Q: The target is an antibiotic biosynthesis monooxygenase from Burkholderiales: MTPGCTIIGNIHGRPEKREALLALLQTFITPTRQEPGCIEYQFHVSAGDPNHFMFYENWDSREVLAQHLAMPYLQPMIEREHELLARPVHIVHFEMLAPLQAVHPTDAPDGTNRADR

The starting minibinder is: SSIAAYRQIWYELILELAAEGADIDVVLYIYQSFRRIVFNYLSDPELSEEDFIEEGLRLFEEVREYFKAMGEEDVLKIVEKFEKRFIKEAKQ

The two are predicted to dock like this:
Amino acid sequence: MTPGCTIIGNIHGRPEKREALLALLQTFITPTRQEPGCIEYQFHVSAGDPNHFMFYENWDSREVLAQHLAMPYLQPMIEREHELLARPVHIVHFEMLAPLQAVHPTDAPDGTNRADR
Amino acid sequence: SSIAAYRQIWYELILELAAEGADIDVVLYIYQSFRRIVFNYLSDPELSEEDFIEEGLRLFEEVREYFKAMGEEDVLKIVEKFEKRFIKEAKQ
């Protein structure tokens, strides 16, 4: 119901590298969503800055988040950051205070539909 | 020694810290700090390998002192193990 941790990952790309950066960042989505304990992994661009990207992430626990951070398929980003980014990534940790809304009644095993409340 | 060898040391540290239940805020600090150190080193041709190693050692010292102050002995031993690996790698 409530994730163990929430992450906001801020990525500021170099304007001339936008297409290459987008292509790389998009490769993380499917593998990350398939990791055990990944609740949510959503990719955004800032409405006010087309070179500012953001990952919104919800993880079951702090331990599964740490396992994600060490995944080898993230290595290409770390190796290319100096070429693709205007500055280092900025990761902020949050704790969710309001639980995730159930999408479907059968997805909420406690017998109540969070969407109705 | 290669940047990849140093990266492997930091990744394995992060995994062991998480397995030991270390504070995730500290794990994230280590992760971001290491990425910043690599970013700065690769971005600035004036920085030497010695400068890169010095920044890495400074990060280990900062983390070690934090866990020492918190009395987290099992976590501190993990940090010290990986610091020794980093120093050994730096001598190659």

A: Every structure and outcome here is computed, not measured.

Q: What would you expect from Y31R in the binder?

A: Expect roughly unchanged binding. Binder Tyr31, on helix 2, rests against target Leu69 and Ile91. Arginine gives up Ile91 but hydrogen-bonds to the Leu69 backbone, which may compensate. The starting design remains the incumbent.

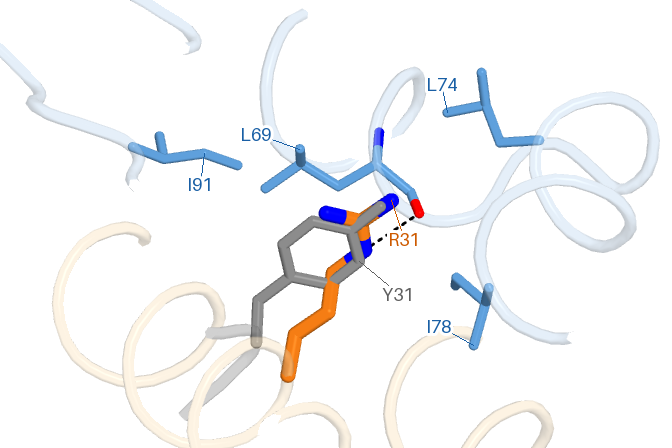
Y31R, with the old side chain gray, the new one orange, and target Leu69, Leu74, Ile78 and Ile91 blue. In every panel, a dashed line is a polar contact in that particular model; some don't hold up in repeat predictions, and the text doesn't count them.

Q: My colleague expects D25S to bind more poorly than the incumbent. Is that true?

A: No, predicted binding is comparable, so the incumbent stays. Binder Asp25, on helix 2, hydrogen-bonds to target His93, which serine only grazes. That bond seems dispensable here.

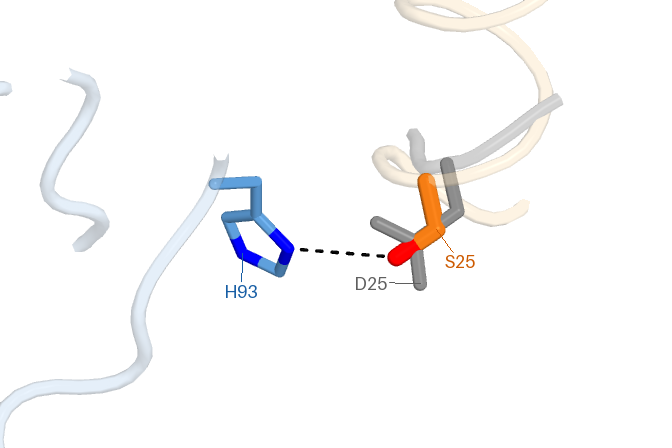
D25S beside target His93.

Q: Is I14K a neutral change?

A: No, it is predicted to be very detrimental and is dropped. Binder Ile14, on helix 1, only brushes target Ala66, and the mutant cannot be placed reliably, so contacts do not explain the loss.

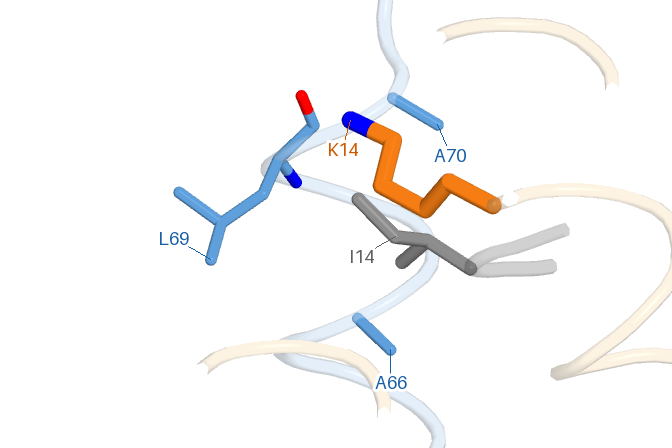
I14K near target Ala66, Leu69 and Ala70.

Q: Give me a call on I24E with Q32L: keep, cut, or indifferent?

A: Cut; modelled binding worsens greatly. On binder helix 2, Ile24 touches target Arg62 and Leu65, while glutamate retains only Arg62. Leucine still meets target Ile91 but cannot make binder Gln32's hydrogen bond to its backbone, and binder Tyr31 loses Ile91. Either change could be responsible.

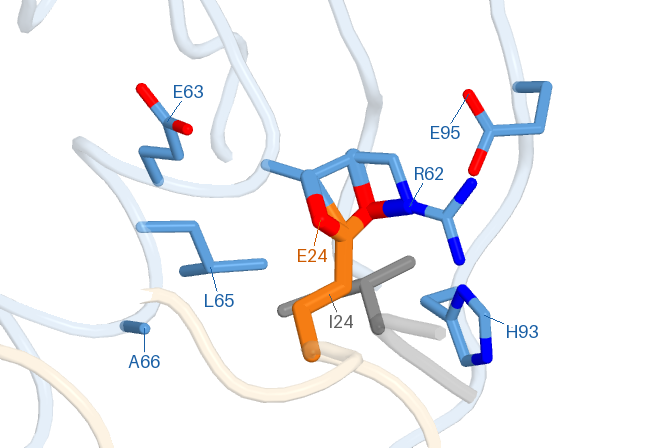
I24E near target Arg62, Leu65 and Ala66.

Q: Would Y11F with L28M be expected to bind less well than the incumbent?

A: No, comparable binding is predicted, and neither is adopted. On binder helix 1, Phe11 keeps tyrosine's contacts with target Gln75 and Ile78 and adds Ala70. On helix 2, binder Leu28 meets target His93, while methionine also reaches Ile7, Leu65, Leu69 and Ile91. Binder Ile24 loses target Leu65, so the packing may be partly redistributed.

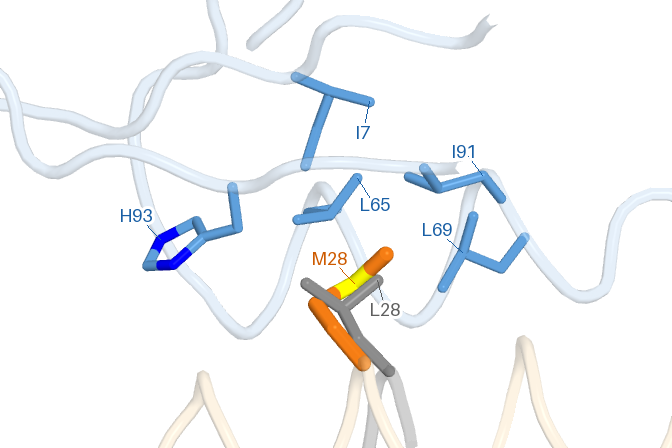
L28M among target Ile7, Leu65, Leu69, Ile91 and His93.

Q: Which better describes the prediction for L15Q: a stronger binder than the incumbent, or a weaker one?

A: A stronger one, by prediction, and it becomes the incumbent. Binder Leu15, on helix 1, lies against target Gln67 and Ala70; glutamine keeps only Ala70. Farther away, binder Ser43 and the Leu42 backbone gain hydrogen bonds to target His82. Those also appear with Y31R without benefit, so perhaps a polar side chain simply suits position 15.

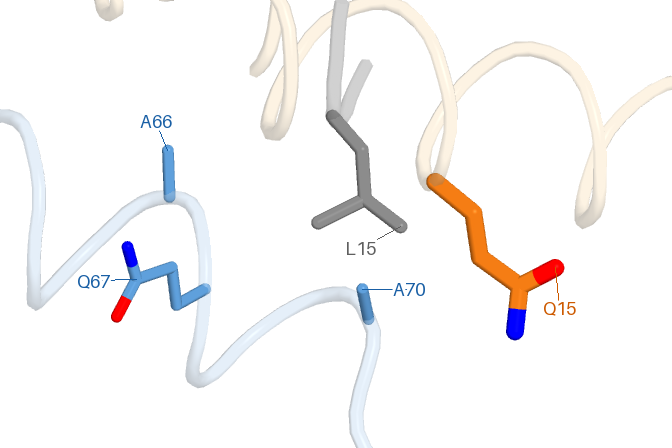
L15Q beside target Ala66, Gln67 and Ala70.

Q: What would you expect from Y31I with F39L?

A: Much weaker binding is expected, so both are discarded. Binder Tyr31 contacts target Leu69, Ile78 and Ile91, while binder Phe39, farther along helix 2, covers target Glu81, His82, Leu85, Arg87 and Pro88. The mutant has no dependable pose. Removing both rings may cost too much packing.

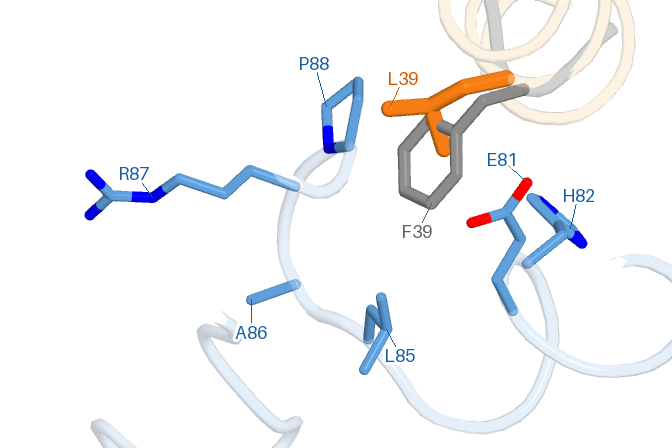
F39L laid onto the earlier design's pose, near target Glu81, His82, Leu85 and Pro88.

Q: My colleague expects Y11F with Q32N to bind more poorly. Do you agree?

A: No, it is predicted to bind more strongly, and both changes join L15Q in the incumbent. Binder Tyr11 hydrogen-bonds to the backbone of target Ala70 and Met71. Phenylalanine trades those bonds for packing against Met71 and Pro72, keeping Ala70, Gln75 and Ile78. Binder Asn32 preserves glutamine's bond to the target Ile91 backbone and also touches His90. Binder Arg7, Gln8 and Gln15 gain hydrogen bonds to target Glu79, Gln75 and Ala70, respectively. Neither change appears alone, so credit stays with the pair.

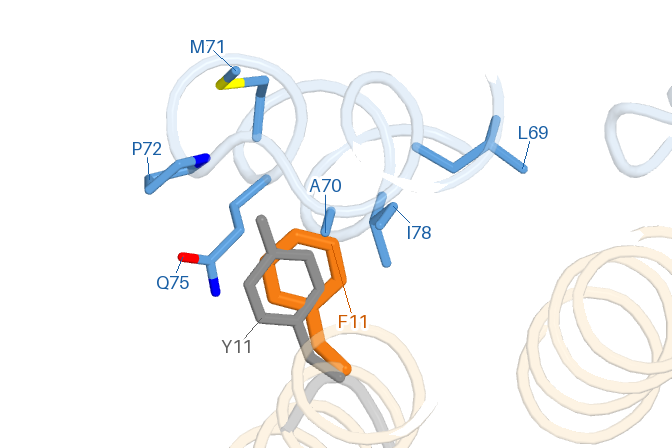
Y11F against target Ala70, Met71, Pro72, Gln75 and Ile78.

Q: Is L28Q with F39E neutral for binding?

A: No, it is computed to be highly detrimental and is rejected. Binder Leu28 now sits against target Leu69, Ile91 and His93, and binder Phe39 against a target patch including Glu81 and Leu85. No trustworthy pose emerges. Polar groups probably suit these sites poorly, and glutamate may repel Glu81.

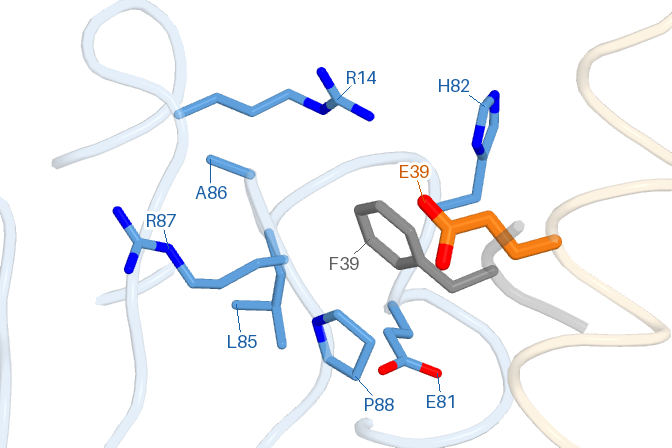
F39E near target Arg14, Glu81, Leu85 and Pro88.

Q: And F39Y: keep, cut, or indifferent?

A: Indifferent; predicted binding is flat, so binder Phe39 stays. Tyrosine preserves the ring's contacts and adds hydrogen bonds to target Arg14 and the backbone of Leu85, Ala86 and Arg87. These may only repay the cost of stripping water from the hydroxyl.

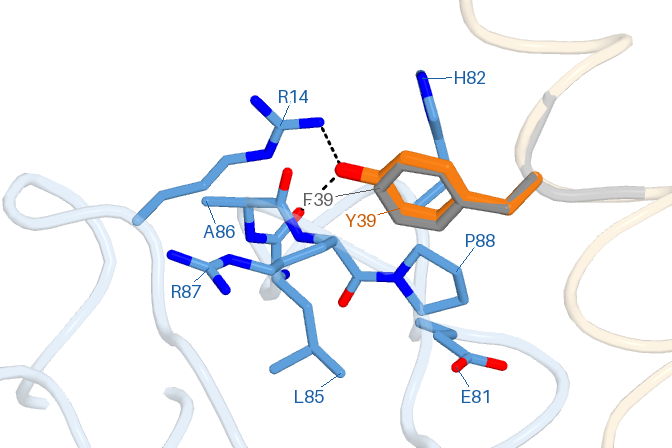
F39Y beside target Arg14, Leu85, Ala86 and Arg87.

Q: Would weaker binding be expected from Y31R on the present incumbent?

A: Yes, much weaker binding is predicted, so binder Tyr31 stays. Arginine again bonds to the target Leu69 backbone, but abandons Ile78 and Ile91. Binder Asn32 also loses target His90 and Ile91. The same change is neutral in the starting design, which suggests that the improved interface depends more on this ring.

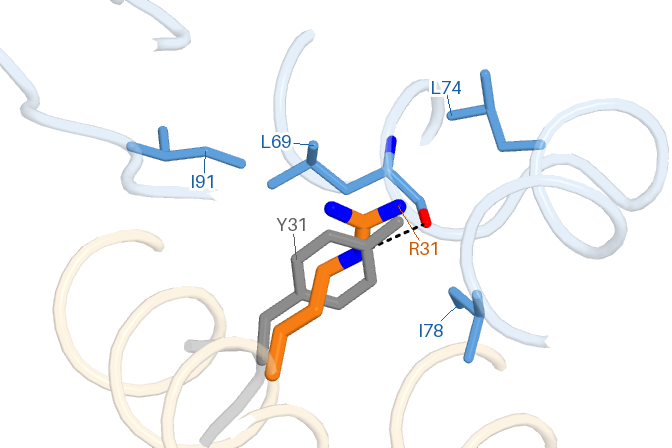
Y31R among target Leu69, Leu74, Ile78 and Ile91.

Q: Is Y31R with F39Y predicted to be a stronger binder than the incumbent, or a weaker one?

A: A far weaker one in the predictions, and it is set aside. Binder Tyr39 makes its extra hydrogen bonds, but Arg31 touches only target Leu69. Binder Asn32 again loses its partners, and binder Phe34 leaves target Ile78. The single mutants point to Y31R as the cause.

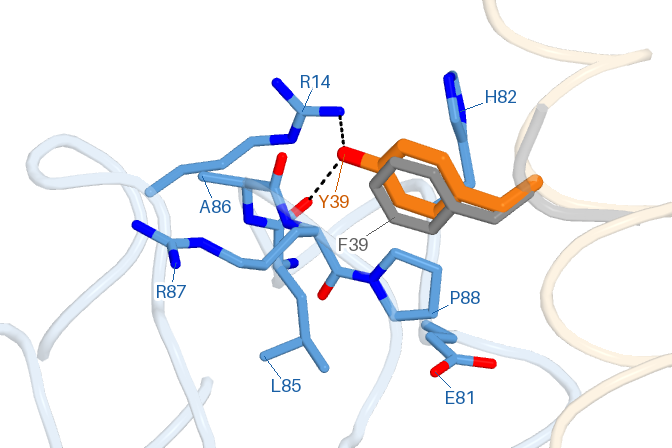
F39Y near target Arg14, His82, Leu85 and Arg87.

Q: What would you expect if I24Y and S43Q were applied?

A: Weaker binding is expected, so neither is kept. Binder Tyr24 retains isoleucine's contacts with target Arg62, Leu65 and Ala66 and adds His93. Also on helix 2, binder Gln43 keeps serine's bond to target His82 and adds one to Arg14. However, binder Asp25 and Leu28 both lose target His93, perhaps crowded out by the ring.

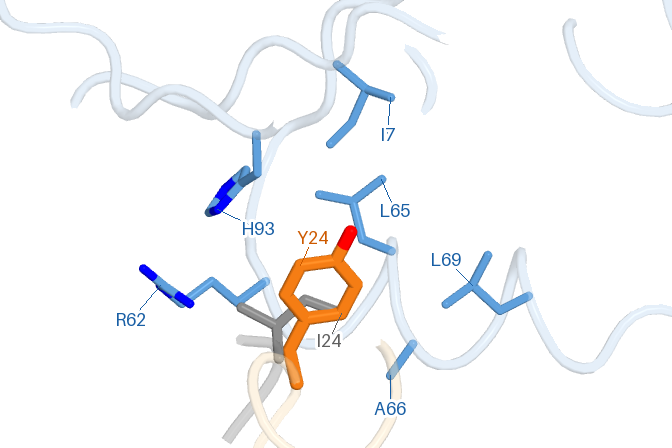
I24Y among target Arg62, Leu65, Ala66 and His93.

Q: Is it true, as my colleague thinks, that L28N with R35L is predicted to bind more poorly?

A: Yes, far more poorly by prediction, and the incumbent stands. Binder Arg35, on helix 2, lies along target Ile78 and Val89 and forms a salt bridge with Glu81. The mutant's placement is uncertain, but leucine cannot form that bridge, and asparagine is probably a poor substitute for binder Leu28's nonpolar packing.

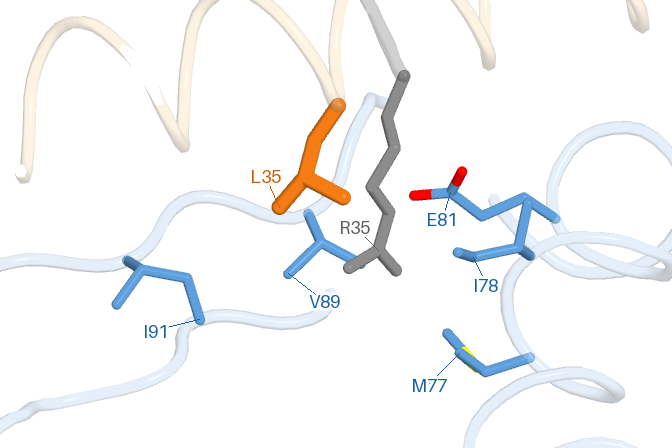
R35L near target Ile78, Glu81 and Val89.

Q: Is F39V a neutral change?

A: Yes, it is modelled as neutral and is not carried forward. Binder Val39 touches only target Ile78 and Glu81, giving up most of the ring's patch. The binder shifts, its Ile14 reaching target Leu69 and its Arg7 forming a salt bridge with target Glu79. This resettling may offset the loss.

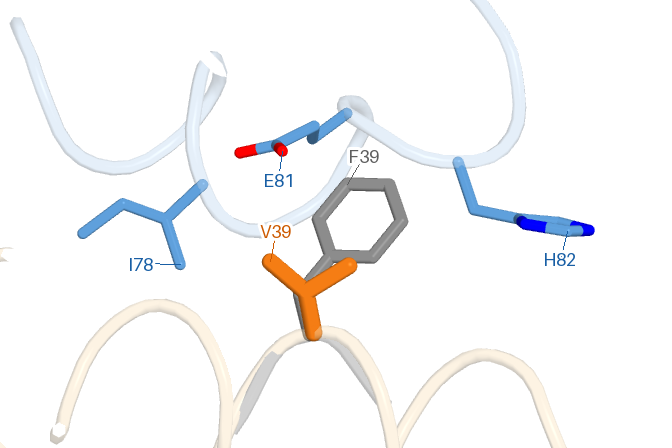
F39V near target Ile78, Glu81 and His82, with the old binder laid onto the new pose.

Q: What is your call on R7W with I14Y: keep, cut, or indifferent?

A: Cut; computed binding worsens sharply. Binder Arg7, on helix 1, contacts target Ile78 and Glu79 and bonds to the latter's backbone, whereas tryptophan keeps only Ile78. Binder Ile14 touches target Ala70, but tyrosine finds no stable partner. Binder Gln8 and Gln15 lose their hydrogen bonds too, suggesting that added bulk unseats this helix.

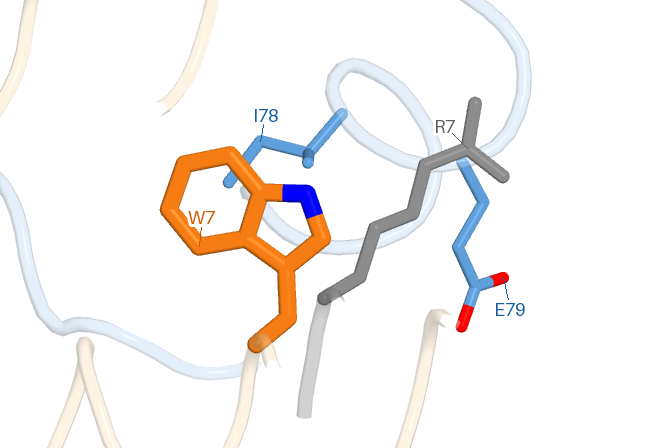
R7W beside target Ile78 and Glu79.

Q: Would F34N with R35G be expected to bind less well?

A: Yes, far weaker binding is predicted, and both are dropped. Asparagine loses binder Phe34's contact with target Ile78. Glycine loses binder Arg35's salt bridge and merely skims target Glu81 and Pro88. Both replacements may also destabilize helix 2.

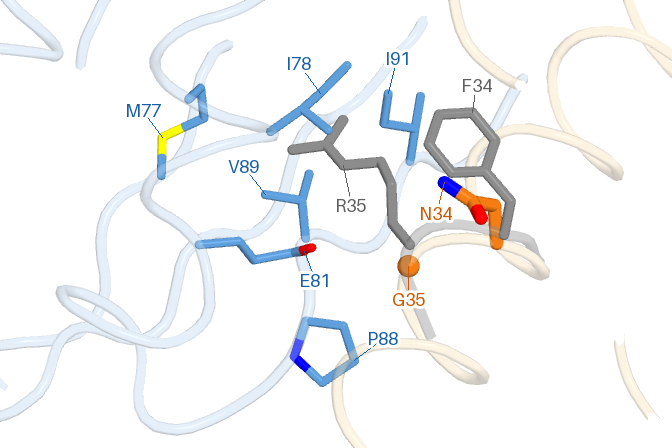
R35G and F34N near target Ile78, Glu81, Pro88 and Val89.

Q: Which describes the prediction for F11W with R36D: stronger than the incumbent, or weaker?

A: Neither; predicted binding is equivalent, so the incumbent holds. Binder Trp11 exchanges target Pro72 for Leu69 and hydrogen-bonds to Gln75. On helix 2, binder Asp36 trades arginine's contact with target Pro88 for a bond to His90. Binder Arg7 loses its bond to target Glu79, so gains and losses may cancel.

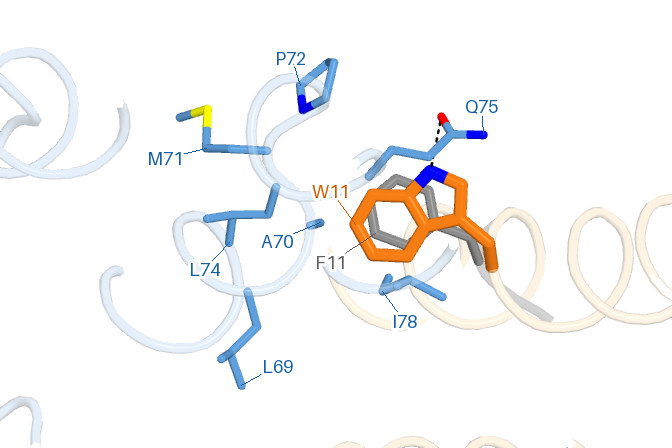
F11W among target Leu69, Met71, Pro72 and Gln75.

Q: What would you expect from D25H with L42F?

A: Weaker binding is expected, so neither is retained. Binder Asp25 now forms a salt bridge with target Arg62 besides its bond to His93; histidine holds neither. Binder Asp23, in a loop, loses its own bridge to Arg62. On helix 2, binder Phe42 touches target His82 as leucine does, so the lost charge pairing is the likelier cause.

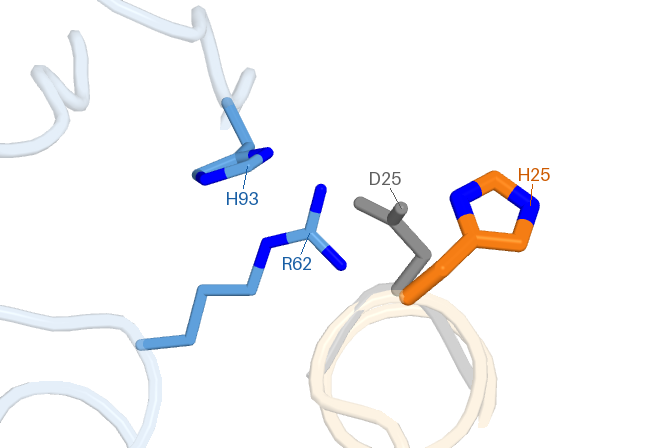
D25H beside target Arg62 and His93.

Q: Which design is best overall?

A: The one carrying Y11F, L15Q and Q32N, predicted to bind far better than the start, with a confidently modelled interface: SSIAAYRQIWFELIQELAAEGADIDVVLYIYNSFRRIVFNYLSDPELSEEDFIEEGLRLFEEVREYFKAMGEEDVLKIVEKFEKRFIKEAKQ

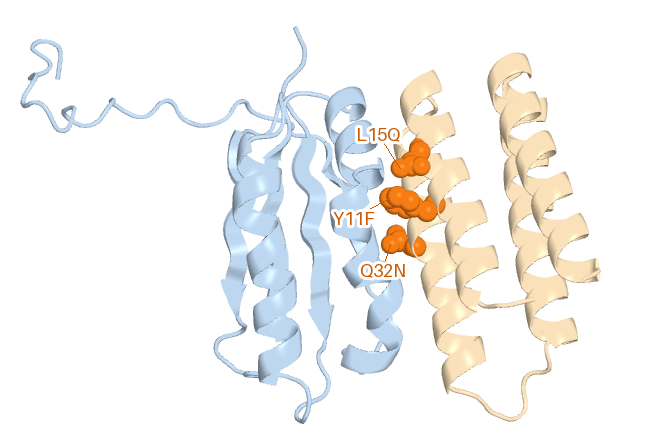
The final complex, with the target pale blue, the binder pale orange and side chains that differ from the start as orange spheres.

Q: What does this target want from a binder?

A: The predictions favor nonpolar packing over target Leu69, Ile78 and Ile91, supplied by binder Leu28, Tyr31, Phe34 and an aromatic residue at position 11, with binder Ile24 covering target Leu65. Around this they favor polar partners: binder Gln15 and Asn32 bond to the target backbone, binder Arg7 and Arg35 meet target Glu79 and Glu81, and binder Asp23 and Asp25 pair with target Arg62. Binder position 39 accepts phenylalanine, tyrosine or, with a shifted pose, valine.

They disfavor lysine at binder position 14 and, in the improved design, arginine at 31. Paired changes argue less directly against polar replacements at 24, 28 and 34, bulky rings at 7, 14 and 24, and removing Arg35. Extra contacts alone do not ensure better predicted binding, especially when neighbors lose theirs.